The target is a UPF0033 domain-containing protein from Gammaproteobacteria.

Target sequence: MTVEFSVDVELDATRLRCPMPLLKLKQQLNRMSVGQCIRVRATDKGSVRDFAAFLGQVGHRMLEQAEISDEFVFIIQKES

Starting antibody Fv, numbered sequentially along each chain: VH: EVQLQQSGTVLARPGASVKMSCEASGYTFKNFNIHWVKQRPGQGLEWIGAINVHRGKTSYIQKFKGKAKLTAVTSTTSVYMELSSLTNEDSAVYYCTLQTYLGILRYWGQGTLVTVSA VL: EIVLTQSPVTLSVTPGDSVSLSCRASRDVRYYLHWFQQTSHESPRLLIKYIKTLESGIPSRFSGSGSGTDFTLSINSVETEDFGMYFCQQSNSVPLTFGGGTKLEIK

Structure prediction before any mutation:
């Protein structure tokens, strides 16, 4: 589909195993401004649990997640 | 939470135009699309088109080109659809729906009923 | 324009039955196939996105499967609140299109 949004940051965390996807997400979020959105692609299903737990602790918002073509895709918004 | 509030029921005569609204609230997205969907009584869902609220770019299915006009007011996060040259075939409920970042029509307005009669 | 054909048009069942609803696309839509539910006088509600991903708040008795051009929505043990219309929708190509719908009704 050609009616997709762009995000502020793209993160390819595919082919990485726990805890590497979460570490990379933390690094990117630290470099982002409040309100910016990041699109994360991962293949390790442990990322679903890890991201949910982390975001709940620090208060960033999971806007959307889905499994698409054997990838787990996340849209996360940095919150203050 | 994200909410889409649509304008109220419209009673119109054949040949007239109607302009209806869809106001988005409860989100912090800076770039989003609003889509419009028609549903005649007892019938299915028919995609009309979409508008990017912040950039004004529109897309329509061929049947509605020249019939529907989508506009947006970024300051109020409102989208409008104008239907021209109304006929009985335009009598329907019109939904607005917000496209998420992954392209999903997740949030829907309550619908606007348009009734066209002489 | 991609045409989505749903079958059956109407499916009459008793609560507790398990059912499958079919959606066939005229061209490959890859993973961009979604399912909506609509009860009388209400807006469509997203059930399943990207073939098989359940939307938040949707009961686990709903599931989706398929690939390419053939897709299925399954309901395991239909409950009384499940009766209504079901539409598939593709977002692979503009214009977006919906299937004609399947009416799930009480026998």
């Amino acid at each position: 589909m050609t009616v997709e949004f762009s995000v502020d940051v793209e993160l390819d965390a595919t082919r990485l195993r726990c805890p590497m996807p979460l570490l990379k997400l933390k690094q990117q979020l630290n470099r982002m401004s409040v309100g910016q959105c990041i699109r994360v692609r991962a293949t390790d299903k442990g990322s679903v649990r890890d991201f949910a737990a982390f975001l709940g602790q620090v208060g960033h918002r999971m806007l959307e997640q889905a499994e698409i073509s054997d990838e787990f895709v996340f849209i996360i918004q940095k919150e203050s | 939470e994200v909410q889409l509030q649509q304008s109220g029921t419209v009673l119109a005569r054949p040949g007239a135009s109607v302009k209806m609204s869809c106001e988005a609230s409860g989100y912090t997205f800076k770039n989003f699309n609003i889509h419009w969907v028609k549903q005649r009584p007892g019938q299915g869902l028919e995609w009309i088109g979409a508008i990017n609220v912040h950039r004004g770019k529109t897309s329509y299915i061929q049947k509605f080109k020249g019939k529907a006009k989508l506009t947006a007011v970024t300051s109020t996060t409102s989208v409008y659809m104008e239907l021209s040259s109304l006929t009985n075939e335009d009598s329907a409920v019109y939904y607005c729906t917000l496209q998420t970042y992954l392209g999903i029509l997740r949030y829907w307005g309550q619908g606007t009923l348009v009734t066209v009669s002489a | 324009e991609i045409v989505l054909t749903q079958s059956p048009v109407t499916l009459s069942v008793t609560p507790g039955d398990s059912v499958s609803l079919s959606c066939r696309a005229s061209r490959d839509v890859r993973y961009y196939l979604h399912w909506f539910q609509q009860t009388s006088h209400e807006s469509p509600r997203l059930l399943i996105k990207y073939i098989k991903t359940l939307e938040s708040g949707i009961p686990s008795r709903f599931s989706g499967s398929g690939s390419g051009t053939d897709f299925t929505l399954s309901i395991n043990s239909v409950e009384t609140e499940d009766f209504g219309m079901y539409f598939c929708q593709q977002s692979n190509s503009v214009p977006l299109t919906f299937g004609g719908g399947t009416k799930l009704e009480i026998k």

All structures here are predicted, and every effect on binding is computed from them rather than measured.

What happens with light-chain T53N/N92K, where Thr53 lies against target Ala66 and hydrogen-bonds to the Glu67 backbone, and Asn92 shares a backbone hydrogen bond with target Met1? The result is a predicted gain, and this design becomes the reference, the one on which further edits build. Asn53 keeps the threonine's contacts and adds packing against target Glu67, while Lys92 lets go of the target. Heavy-chain Tyr101 also gains a backbone hydrogen bond with target Phe5. These additions may outweigh what is lost, but neither edit can be credited alone.

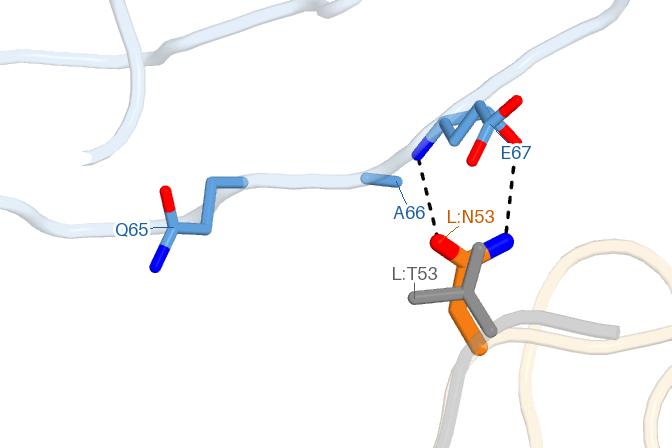
Light-chain T53N beside target Gln65, Ala66 and Glu67, with the old side chain gray, the new one orange and the target blue. Here and below, any dashes link polar atoms that lie close in one sampled model; a bond that most other predictions lack is treated as absent in the text.

How does heavy-chain F32W fare with light-chain S91R, when the old residues only graze target Phe5 and Val3, respectively? The prediction hardly moves, so the reference stays. Trp32 remains peripheral, and Arg91 forms a salt bridge with target Glu4. That bridge may be offset by heavy-chain Tyr101 losing its backbone bond to target Phe5 and its contact with Cys37.

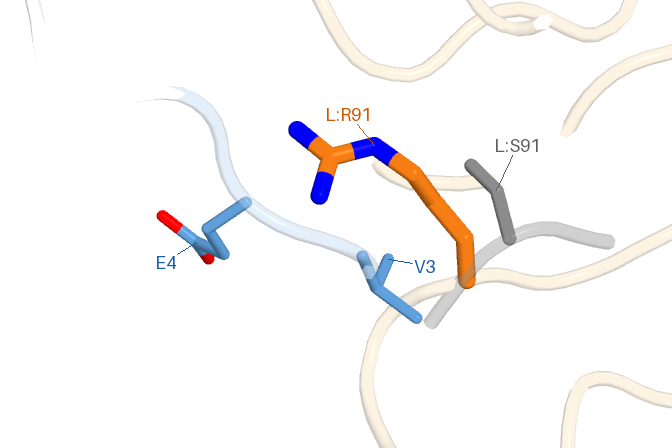
Light-chain S91R with target Val3 and Glu4.

Heavy-chain Leu102 rests against target Glu64 and Ile75, its backbone hydrogen-bonded to Glu64, while light-chain Tyr31 covers target Ile68 and Ser69. What follows from heavy-chain L102H with light-chain Y31R? A large predicted loss follows, and both are dropped. The complex cannot be placed reliably, so there are no new contacts to explain the result.

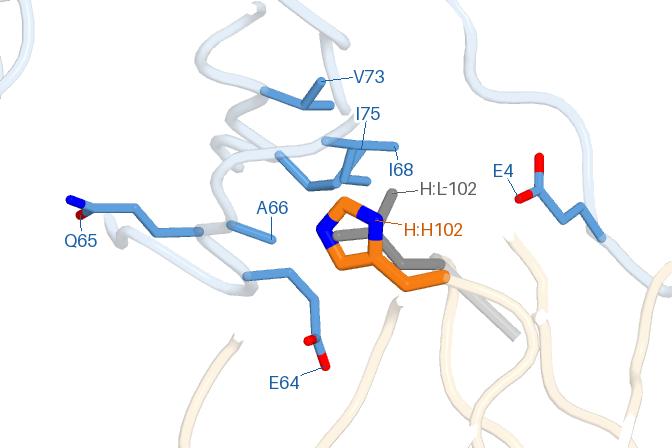
Heavy-chain L102H among target Glu64, Ala66, Val73 and Ile75.

What about heavy-chain Y27D/G103D, given that Tyr27 has no lasting target contact and Gly103 just brushes target Val3? The calculation disfavors the pair. Asp27 finds no partner, Asp103 skims target Phe5, and the binder shifts. Light-chain Lys52 loses its salt bridge to target Glu67, and heavy-chain Tyr101 its backbone bond to target Phe5, which plausibly accounts for the cost.

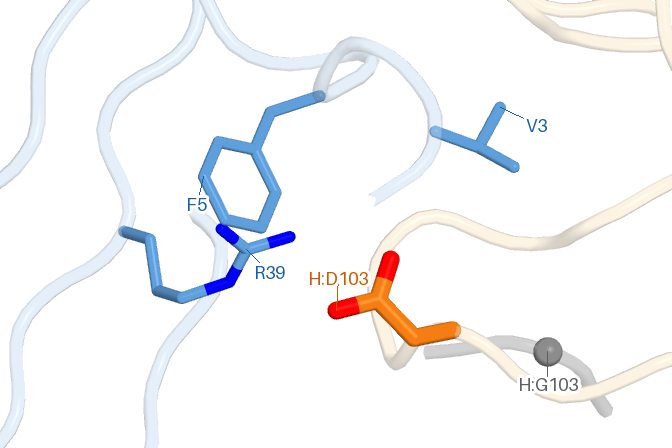
Heavy-chain G103D near target Val3, Phe5 and Arg39.

And if that glycine beside target Val3 changes alone, through heavy-chain G103M? The modelled interaction gets weaker, and glycine stays. Met103 makes only glancing contact with target Thr2 and Val3. Some packing appears elsewhere, but heavy-chain Tyr101 again loses its backbone bond to target Phe5. Both replacements suggest that this loop relies on glycine's small size or flexibility.

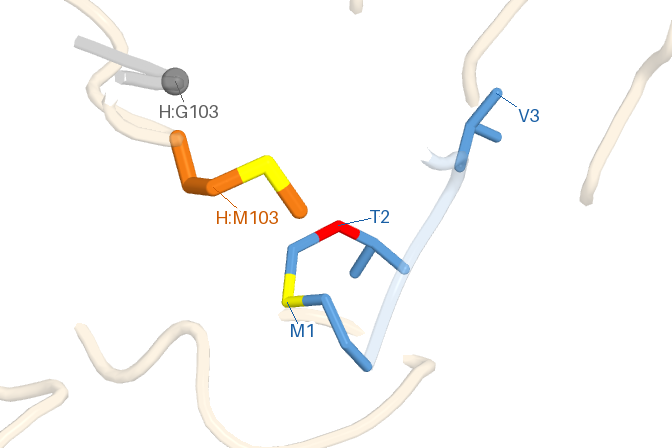
Heavy-chain G103M near target Met1, Thr2 and Val3.

Heavy-chain Asn31 leans on target Phe5, and light-chain Tyr31 on target Ile68 and Ser69. Where does heavy-chain N31K with light-chain Y31E lead? The modelled interaction gets stronger, and both edits enter the reference. Each new residue keeps its predecessor's packing, and Glu31 adds a hydrogen bond to target Ser69. A carboxylate is a natural partner for a serine hydroxyl, though this step cannot separate the edits.

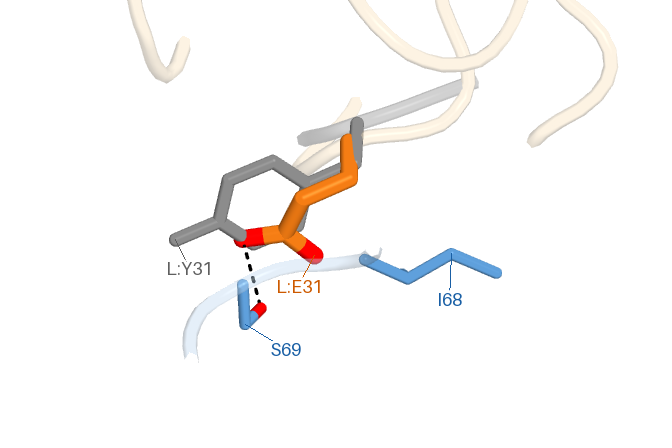
Light-chain Y31E with target Ile68 and Ser69.

What does heavy-chain Q99L/L102I do, when Gln99 touches target Val3 and Phe5 and hydrogen-bonds to the Val3 backbone, and Leu102 meets target Glu64 and Ile75? It is expected to hurt badly and is set aside. Ile102 keeps the leucine's contacts, but Leu99 can only pack against target Val3, having no polar group for the hydrogen bond. Heavy-chain Tyr101 loses its backbone bond to target Phe5 as well. These losses probably outweigh a new salt bridge from heavy-chain Lys31 to target Asp8.

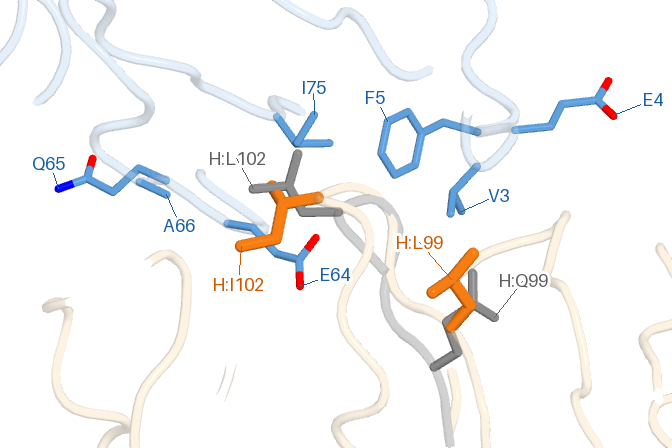
Heavy-chain Q99L/L102I with target Val3, Phe5, Glu64 and Ile75.

In the heavy chain, Lys30 grazes target Gly35 and Gln36, Ala50 has no steady partner, and Leu102 holds target Glu64 and Ile75. How does K30L/A50V/L102H compare? It brings a predicted loss and is not kept. Leu30 leaves the target, Val50 reaches target Met1, and His102 trades the leucine's contacts for a hydrogen bond to target Glu4. A polar ring may suit the patch at target Ile75 poorly, but the other edits could share the blame.

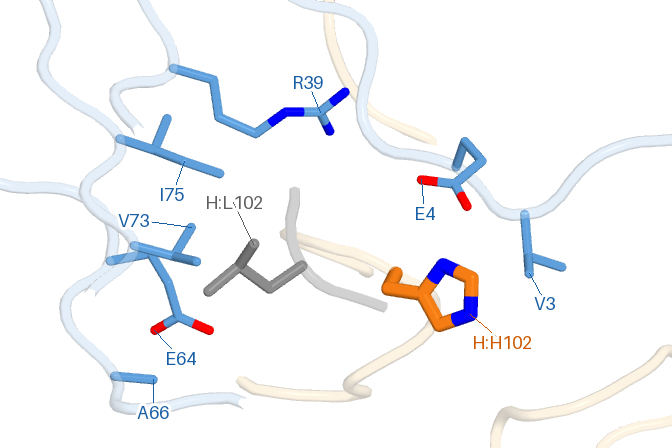
Heavy-chain L102H with target Glu4, Glu64, Val73 and Ile75.

What comes of heavy-chain I51F with light-chain E31Q, where Ile51 makes no steady contact and Glu31 touches target Ile68 and hydrogen-bonds to Ser69? The calculation sees little difference, leaving the reference unchanged. Phe51 is also unengaged, while Gln31 keeps the packing and bonds to the backbone of target Ser69. Hydrogen bonding may therefore matter more here than negative charge.

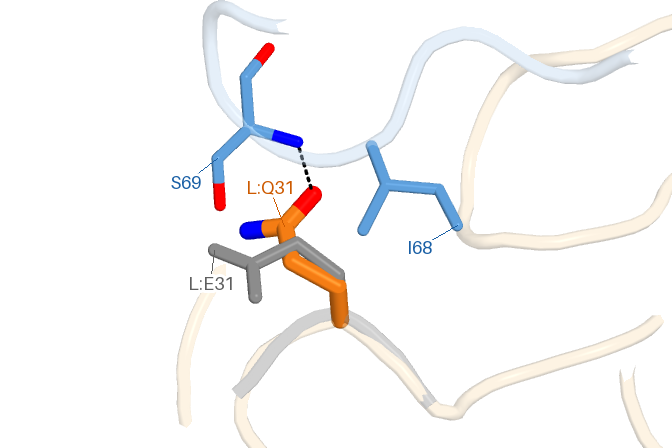
Light-chain E31Q with target Ile68 and Ser69.

Light-chain Tyr50 sits against target Ile68, so what happens when Y50F removes its hydroxyl? The edit is expected to help, and it joins the reference. Phe50 contacts both target Ala66 and Ile68, and heavy-chain Leu102 now reaches target Val73. The less polar ring probably settles more comfortably on this hydrophobic surface.

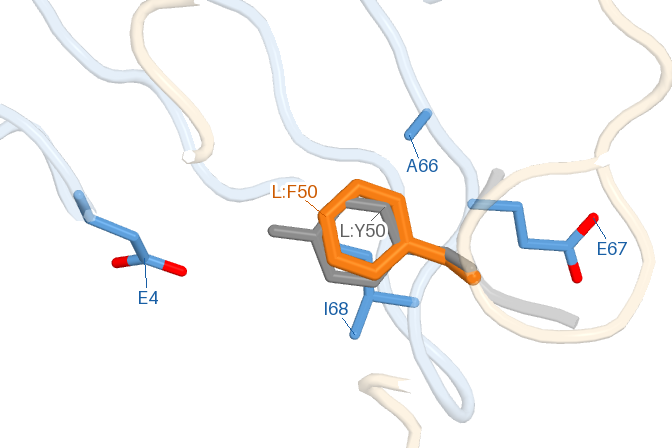
Light-chain Y50F with target Ala66, Glu67 and Ile68.

Heavy-chain Asn33 and Gln99 both touch target Phe5, with Gln99 also bonded to the target Val3 backbone, while light-chain Tyr32 brushes target Glu4. What is the effect of heavy-chain N33H/Q99N with light-chain Y32T? The calculation favors the set, which becomes the reference. His33 spreads across target Met1, Val3 and Phe5, Asn99 preserves the backbone bond, and Thr32 has no lasting contact. Heavy-chain Thr28 gains hydrogen bonds to target Gln77, though heavy-chain Thr100 loses its bond to target Glu64. Broader coverage of the target's N-terminus may contribute, but no edit is isolated.

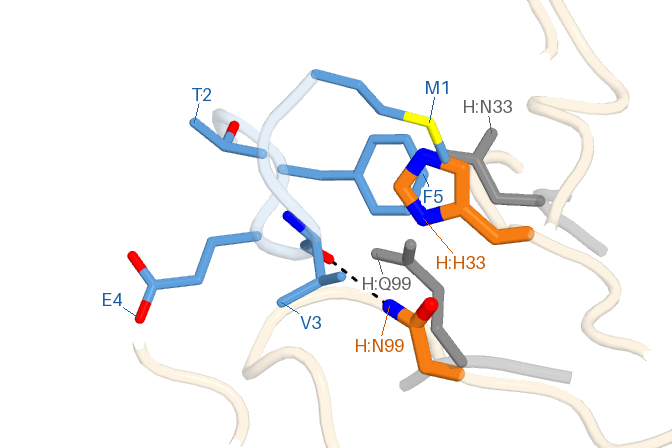
Heavy-chain N33H/Q99N along target Met1 through Phe5.

What about heavy-chain T28A/L102I, now that Thr28 hydrogen-bonds to target Arg61 and Gln77, and Leu102 still meets target Glu64 and Ile75? The predicted loss is large, and the reference stands. Ala28 retains only its backbone bond to target Gln77, while Ile102 packs as before but lacks the backbone bond to target Glu64. The missing hydroxyl, isoleucine's branching near the backbone, or both could be responsible.

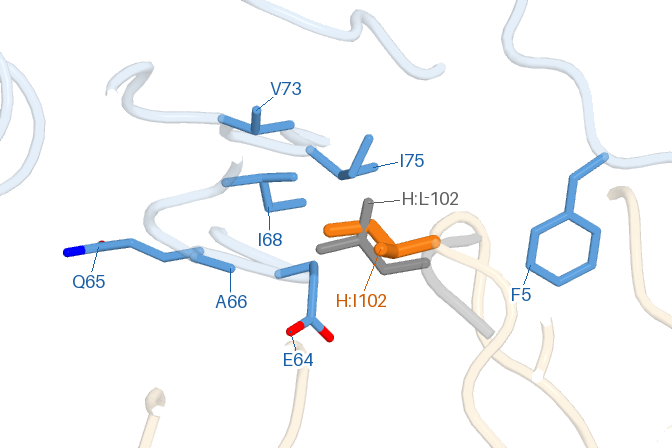
Heavy-chain L102I among target Glu64, Ala66, Val73 and Ile75.

How does heavy-chain L102V fare with light-chain F50I, replacing the leucine on target Glu64 and Ile75 and the ring on target Ala66 and Ile68? The modelled interaction gets much weaker, so neither is kept. Val102 merely skims target Val3, Ile50 holds only target Ile68, and the binder shifts, breaking heavy-chain contacts with target Arg61, Leu63 and Gln77. The smaller side chains may fill this surface too poorly to hold the binder in position.

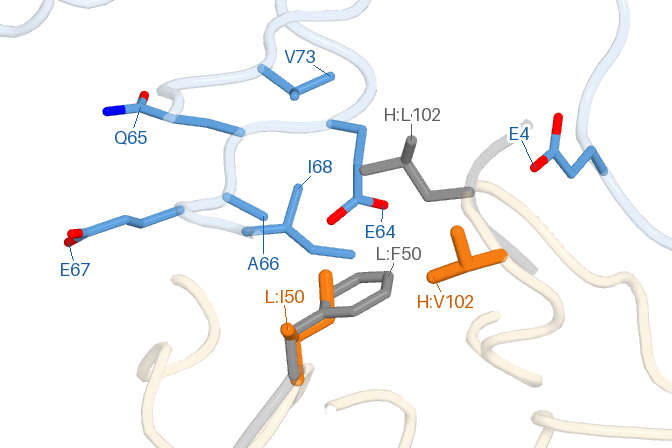
Heavy-chain L102V and light-chain F50I with target Glu64, Ala66, Ile68 and Val73.

Heavy-chain Lys30 now rests on target Gly35, so what does K30Y do? The calculation strongly disfavors it, and lysine stays. Tyr30 finds no steady contact, and its heavy-chain neighbours Thr28 and Lys31 lose hydrogen bonds to target Gln77 and the Ser6 backbone, respectively. The bulky ring appears to unsettle the surrounding loop.

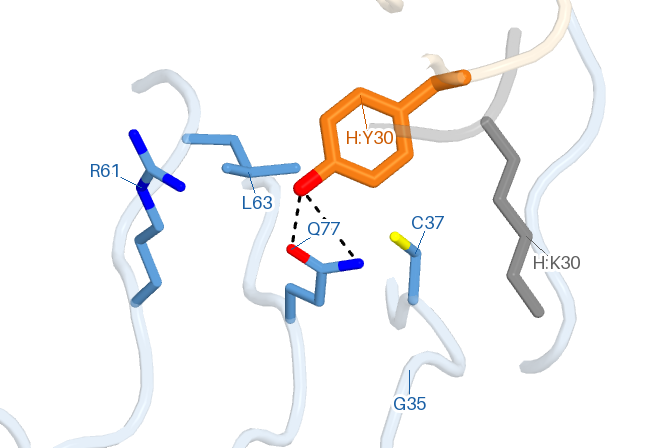
Heavy-chain K30Y near target Gly35, Arg61 and Gln77.

What follows from heavy-chain T28R/N52R/T58N, where Thr28 bonds to target Arg61 and Gln77, Asn52 grazes target Met1 and Phe5, and Thr58 has no steady partner? This step gives a large predicted loss and is discarded. Arg52 gains a hydrogen bond to the target Thr2 backbone and Asn58 stays unengaged, but Arg28 puts a positive charge beside target Arg61. Repulsion in place of hydrogen bonds is a likely contributor.

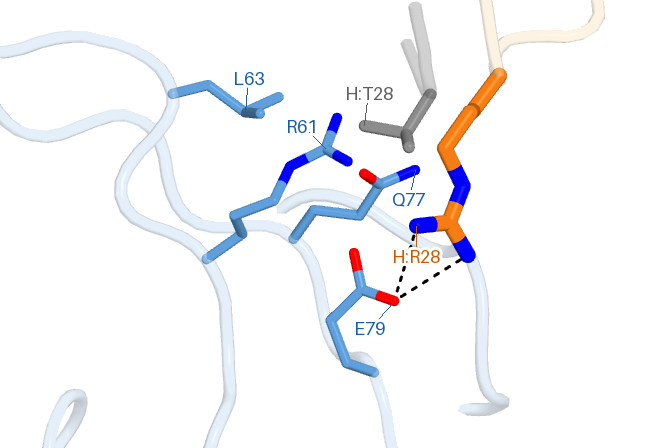
Heavy-chain T28R with target Arg61, Gln77 and Glu79.

Light-chain Glu31 lies against target Ile68 and Ser69, now hydrogen-bonding to the serine's backbone. What if E31Y restores the starting tyrosine? The reversal is expected to hurt greatly, so glutamate remains. Tyr31 touches target Ile68 but loses Ser69. Together with the tolerated glutamine, this single edit suggests that the site suits a flexible polar side chain able to bond with that serine.

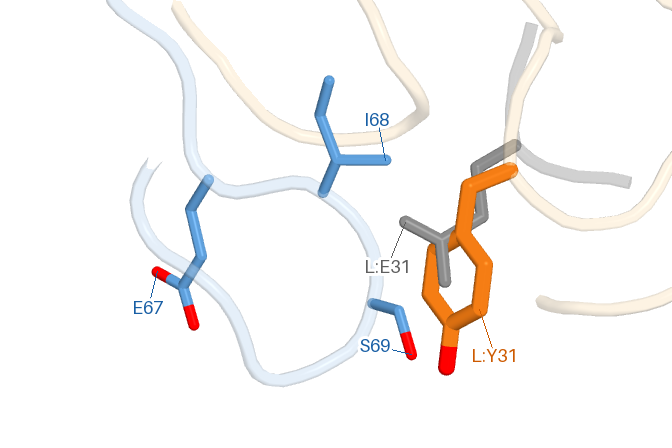
Light-chain E31Y with target Glu67, Ile68 and Ser69.

The best design overall carries heavy-chain N31K/N33H/Q99N and light-chain Y31E/Y32T/Y50F/T53N/N92K. It shows a large predicted gain over the start, with a confidently modelled interface.

Final sequence: VH: EVQLQQSGTVLARPGASVKMSCEASGYTFKKFHIHWVKQRPGQGLEWIGAINVHRGKTSYIQKFKGKAKLTAVTSTTSVYMELSSLTNEDSAVYYCTLNTYLGILRYWGQGTLVTVSA VL: EIVLTQSPVTLSVTPGDSVSLSCRASRDVRETLHWFQQTSHESPRLLIKFIKNLESGIPSRFSGSGSGTDFTLSINSVETEDFGMYFCQQSKSVPLTFGGGTKLEIK

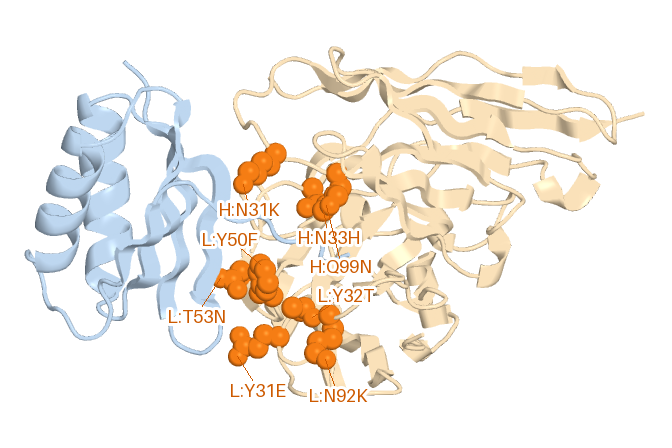
The whole final complex, with the target pale blue, the binder pale orange and side chains that differ from the start as orange spheres.

What, then, does this target want? The predictions favor a binder that holds both its N-terminal loop and the strand from Leu63 to Ile68. Heavy-chain Tyr101 links the two, packing against target Phe5, Val7, Cys37, Leu63 and Ile75 while its backbone bonds to Phe5 and Glu64. Beside it, the favored designs keep heavy-chain Leu102, Gly103 and Arg106, the last pairing with target Glu64. At the target's N-terminus, the best design offers heavy-chain His33 for packing and an amide at heavy-chain position 99 for the target Val3 backbone.

Around this centre, the predictions favor heavy-chain Thr28 as a small polar partner for target Arg61 and Gln77, and heavy-chain Lys30 against target Gly35. In the light chain, they favor nonpolar Phe50 over target Ala66 and Ile68, positive Lys52 and polar Asn53 at target Glu67, and glutamate or glutamine at position 31 by target Ser69.

They argue against tyrosine at heavy-chain position 30 or light-chain position 31, and against enlarging heavy-chain Gly103. Positive charge near target Arg61 and replacement of heavy-chain Leu102 also look costly, although those edits always come with others. Throughout, a new contact is no guarantee of a predicted gain when established hydrogen bonds disappear elsewhere.